Q: What surface does this binder cover on its target, large ribosomal subunit protein uL16?

A: It covers one side of a helix and the neighbouring strands and loops, where hydrophobic and aromatic side chains lie among charged ones. The structures and outcomes here are all computed, and none is confirmed by experiment.

Q: The target sequence is: MLQPSRRKYRKEQKGRNTGLASRGTHVSFGEFGLKATGRGRLTARQIEAARRAINRHIKRGGRIWIRIFPDKPISQKPAEVRMGNGKGNPEYWVAEIQPGKVLYEMEGVSEELAREAFRLAAAKLPISTTFVARHIGA

The starting minibinder, 64 residues long, is: DEMEEELIELGKLYIRSYADYYRKQGVPKKEAVRRLYDIARDKARKPGSERMWEELKELIREYE

Taking that as the parent sequence, is the L10D mutant predicted to be a stronger binder?

A: No, it is predicted to be far weaker. Leu10, in the binder's first helix, nestles among target Ala44, Ile47, Glu48, Phe69 and Pro70. With aspartate, the binder has no reliable placement. A negative charge probably suits this largely hydrophobic patch poorly, especially beside Glu48.

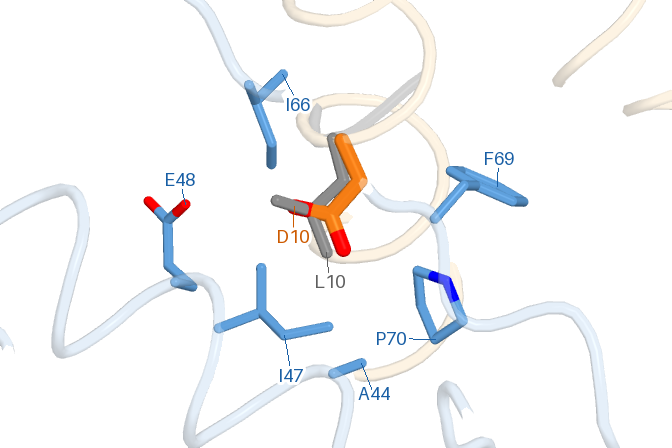
L10D is overlaid on the parent pose, with the old side chain gray, the new one orange, and target residues including Ile47, Glu48 and Phe69 blue. Dashes in these pictures mark polar contacts in a single prediction; the discussion ignores those that don't recur across predictions.

Q: Where does E6Y belong: stronger binder, weaker binder or no change?

A: Weaker binder, by a large predicted margin. Glu6 in the binder's first helix forms a salt bridge with target Arg45, and the mutant's pose is uncertain. Tyrosine may be too bulky or rigid here, though the contacts cannot settle that.

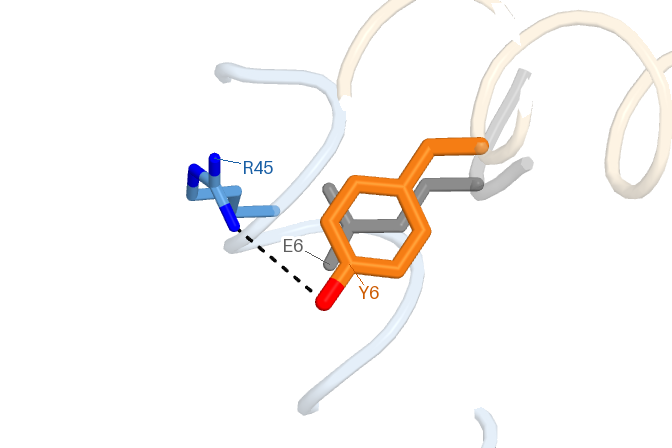
E6Y is shown with target Arg45.

Q: Does M3L leave the target bound more firmly?

A: No, about as firmly in the prediction, so methionine stays. Near the start of the first helix, binder Met3 touches target Tyr92, whereas leucine touches Trp93. Binder Pro47 also reaches Trp93, while binder Arg23 approaches the like-charged target Arg63. These shifts may offset each other or matter little.

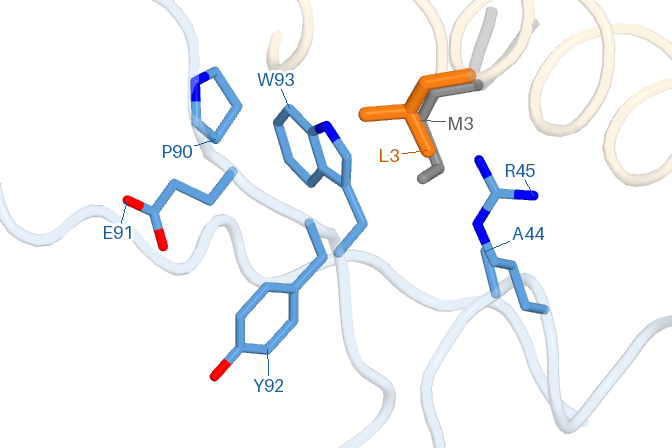
M3L is shown with target residues including Tyr92 and Trp93.

Q: Can the Y14I mutant out-bind the parent sequence?

A: No, it is predicted to fall far short. Midway along the first helix, binder Tyr14 lies against target Ile66, Arg67, Ile68 and Phe69. Isoleucine yields no dependable pose, suggesting that a short, branched side chain cannot replace the broad ring.

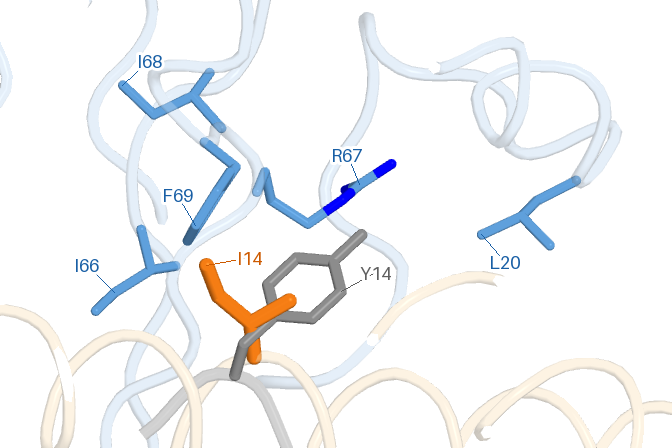
Y14I is shown with target residues including Ile66, Arg67, Ile68 and Phe69.

Q: How would K24Y change the interaction with the target?

A: It is expected to weaken it greatly. Late in the first helix, binder Lys24 hydrogen-bonds to the backbone of target Phe29 and pairs with Glu107, despite the target's positive Arg134 nearby. The mutant cannot be placed with confidence, plausibly because tyrosine lacks the charged tip serving both bonds.

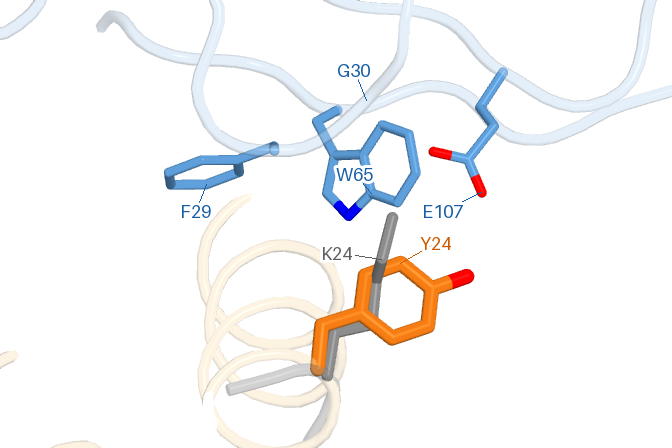
K24Y is overlaid on the parent pose beside target Phe29, Gly30, Trp65 and Glu107.

Q: Is K43L an upgrade?

A: No, a large predicted downgrade. Lys43, in the binder's second helix, rests against target Phe69 and makes a salt bridge with Asp71. Leucine leaves the binding mode unresolved. It offers hydrocarbon but no charge, so the lost pairing is a likely cause.

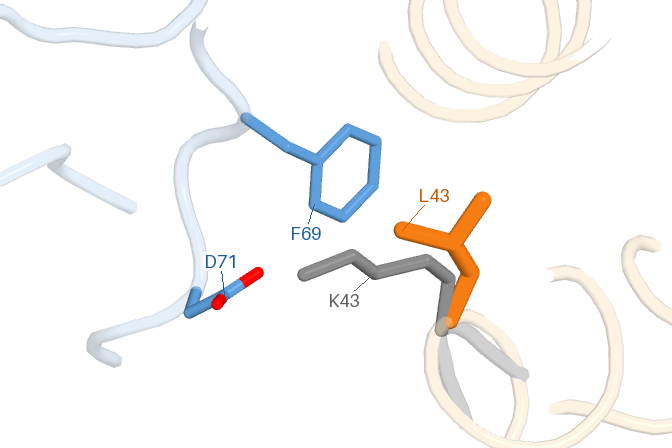
K43L is overlaid on the parent pose beside target Phe69 and Asp71.

Q: Is the Y21L mutant a stronger binder than the parent sequence?

A: No, it is modelled as much weaker. Binder Tyr21, in the first helix, covers target loop residues Ser28 and Phe29, and no convincing arrangement emerges with leucine. That loop may need a wide aromatic face against it.

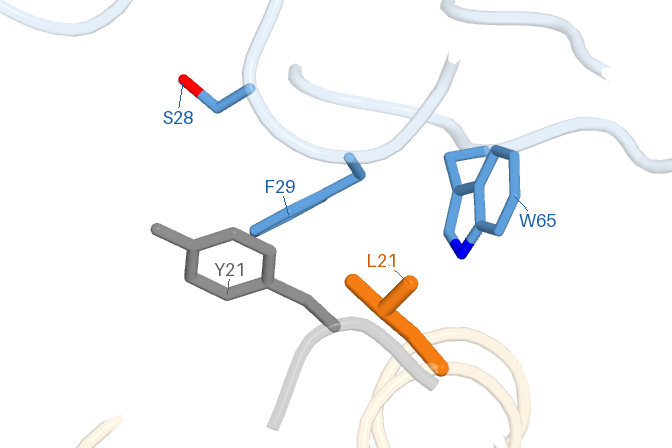
Y21L is shown with target Ser28, Phe29 and Trp65.

Q: Which bin fits D20E: stronger, weaker or no change?

A: Weaker, in the prediction. Binder Asp20, in the first helix, contacts target Arg63 and Trp65, with a salt bridge to the former and a hydrogen bond to the latter. Glutamate keeps the bridge and the Trp65 packing but loses the hydrogen bond and the close fit against Arg63. Its extra length probably spoils the geometry, even though binder Pro47 gains contact with target Trp93.

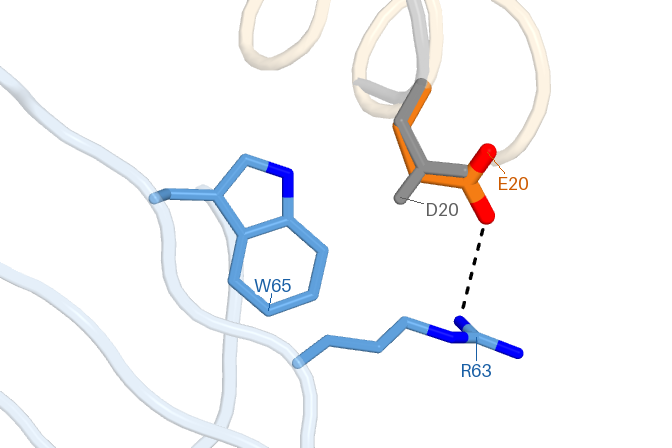
D20E is shown beside target Arg63 and Trp65, with the parent overlaid on the mutant pose.

Q: Does Y18W leave the target held more firmly?

A: Yes, more firmly as modelled, and it becomes part of the parent sequence. Both rings, at this first-helix position, meet target Phe29, and the larger tryptophan may cover it better. Binder Pro47 also picks up target Trp93, but that happens with M3L and D20E too, without an overall gain.

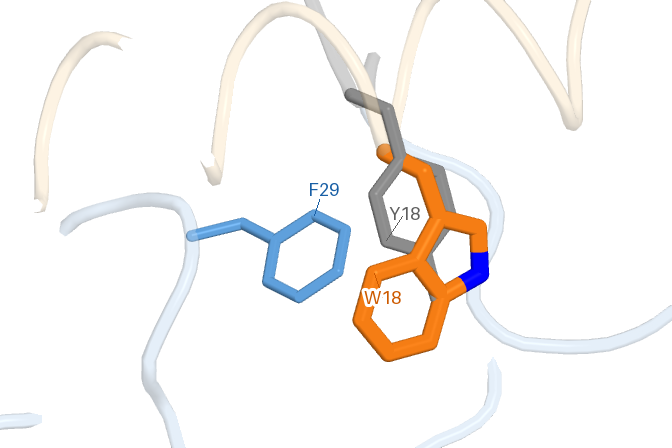
Y18W is shown with target Phe29.

Q: Can L10F out-bind this new parent sequence?

A: No, its predicted binding falls far short. Phenylalanine keeps target Phe69 and Pro70 but trades leucine's contacts with Ala44 and Glu48 for Ile47 and Ile66. Binder Pro47 also loses target Trp93. The ring may shift how the helix sits, implying that shape matters here as well as hydrophobicity.

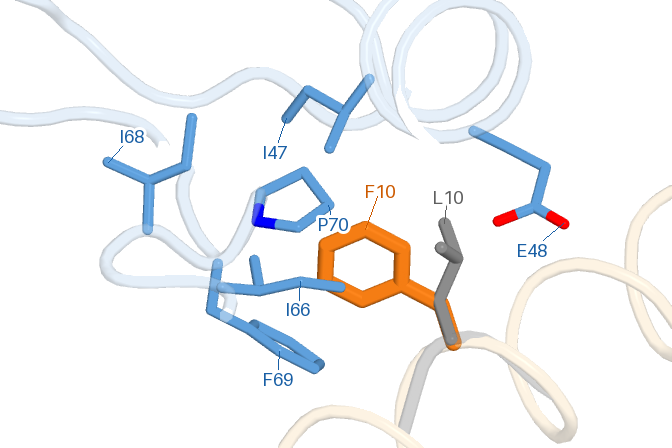
L10F is shown beside target Ile47, Ile66, Phe69 and Pro70, with the parent overlaid on the mutant pose.

Q: What would E6L do to the interaction?

A: It is predicted to strengthen it, so the mutation is carried forward with Y18W. In this parent sequence, binder Glu6 only grazes target Ala44, Arg45 and Glu48. Leucine fits against all three, although binder Leu13 loses target Ile66. Leucine probably matches the hydrocarbon parts of those side chains better than tyrosine does, and it removes a negative charge near Glu48.

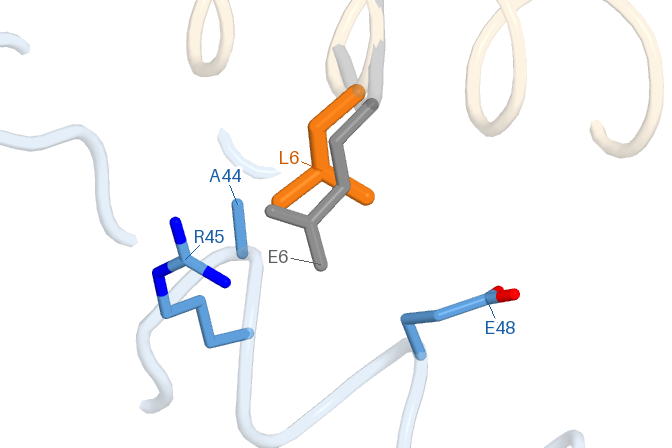
E6L is shown with target Ala44, Arg45 and Glu48.

Q: Is S17E an upgrade?

A: No, a steep computed downgrade. Binder Ser17, in the first helix, touches target Phe29 and Trp65 and hydrogen-bonds to the Ile66 backbone. Glutamate retains all that and adds packing against Ile66. However, binder Leu10 loses target Ile47, binder Tyr14 loses target Arg67, and binder Lys24 loses its bridge to target Glu107. The longer side chain seems to disturb the fit along the helix.

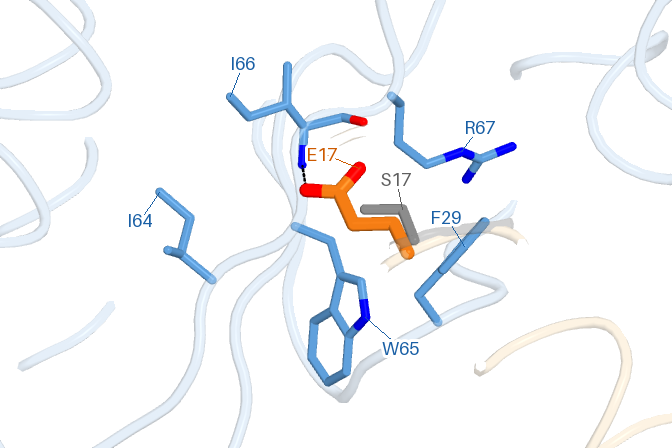
S17E is shown beside target Phe29, Trp65 and Ile66, with the parent overlaid on the mutant pose.

Q: Is the L10G mutant a stronger binder?

A: No, it is predicted to be weaker. Where binder Leu10 fills the patch between the target's helix and loop, glycine merely brushes target Phe69. Binder Lys46 also loses its packing and salt bridge with target Asp71, and binder Pro47 loses target Trp93. Leaving the patch empty is the likely cost, and glycine may loosen the helix too.

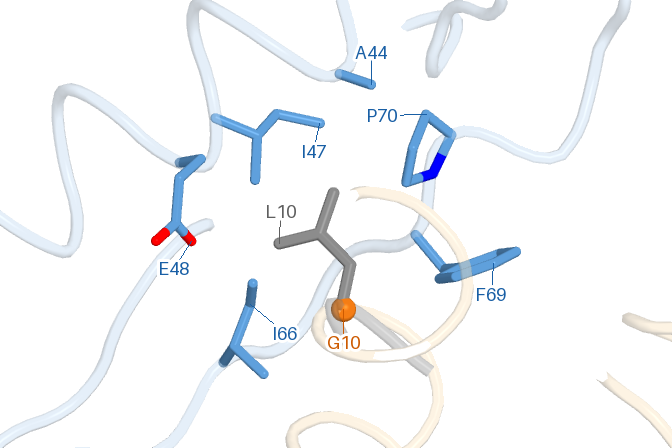
L10G is shown with target residues including Ala44, Ile47, Phe69 and Pro70.

Q: Does M3V count as stronger, weaker or no change?

A: Essentially no predicted change, so Met3 remains in the binder. Here methionine lies against target Tyr92 and Trp93, while valine only skims Glu91 and Trp93. Binder Leu13 regains target Ile66, and binder Lys46 loses its bridge to target Asp71. Together with M3L, this suggests a tolerant position.

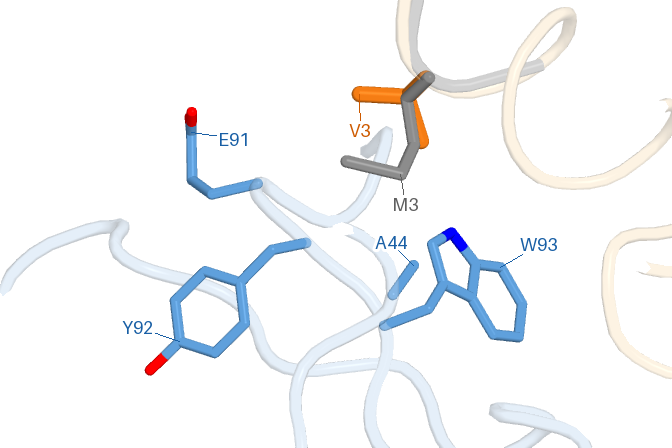
M3V is shown with target Ala44, Glu91, Tyr92 and Trp93.

Q: Would P47V leave the target bound more firmly?

A: Yes, more firmly according to the prediction, and it joins the parent sequence. Pro47, in the binder's second helix, contacts target Trp93. Valine meets target Phe69 instead, and binder Leu13 recovers target Ile66. Valine may help enclose Phe69, and replacing proline may also ease the helix backbone.

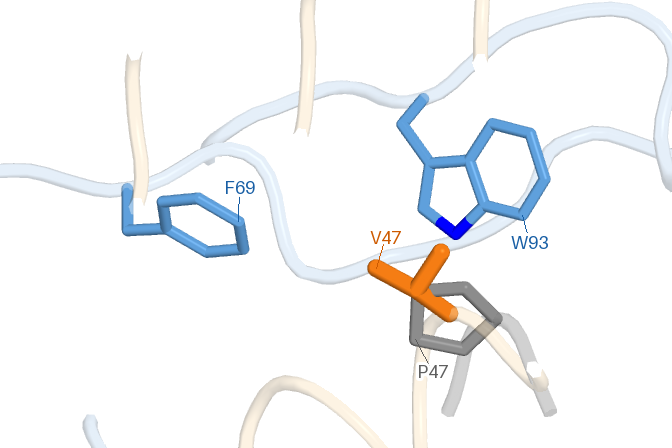
P47V is shown beside target Phe69 and Trp93, with the parent overlaid on the mutant pose.

Q: Can the P28H mutant out-bind that parent sequence?

A: No, it roughly ties in predicted binding, and proline stays. Position 28 lies in a binder loop where neither residue makes lasting contact with the target, which probably explains the tie.

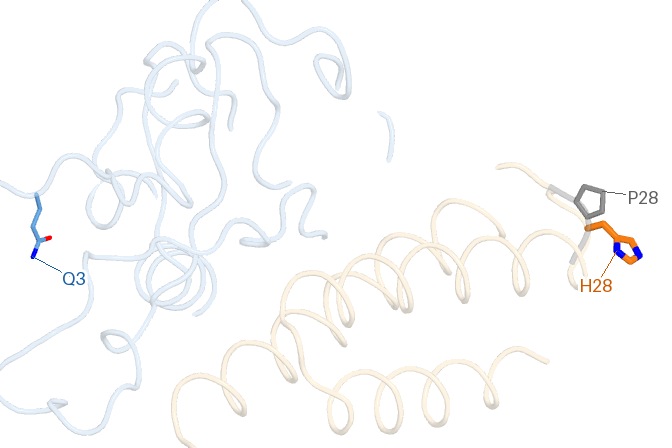
P28H is shown with target Gln3.

Q: Which design ranks best overall?

A: The one combining E6L, Y18W and P47V, which is predicted to bind far better than the start. Its sequence is: DEMEELLIELGKLYIRSWADYYRKQGVPKKEAVRRLYDIARDKARKVGSERMWEELKELIREYE

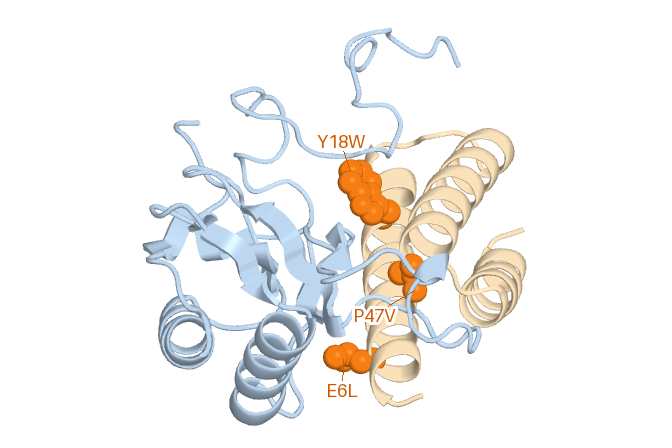
The final complex shows the target pale blue, the binder pale orange, and the side chains from E6L, Y18W and P47V as orange spheres.

Q: What does this target want from a binder?

A: The predictions favor a first helix with leucines at 6 and 10 against the target helix around Ala44 and Glu48. They favor aromatic rings further along, with binder Tyr14 over target residues 67 to 69, and binder Trp18 and Tyr21 against target Phe29. From the second helix, binder Val47 adds hydrophobic cover for target Phe69.

The preferred polar contacts come from short side chains at binder Ser17 and Asp20, which hydrogen-bond to the target's Ile66 backbone and Trp65, and from binder Lys24 and Lys43, which pair with target Glu107 and Asp71. Binder positions 3 and 28 tolerate the mutations tried.

The predictions argue against aspartate, phenylalanine or glycine at binder position 10, tyrosine at 6, glutamate at 17 or 20, aliphatic replacements for the rings at 14 and 21, and giving up the positive charge at 24 or 43.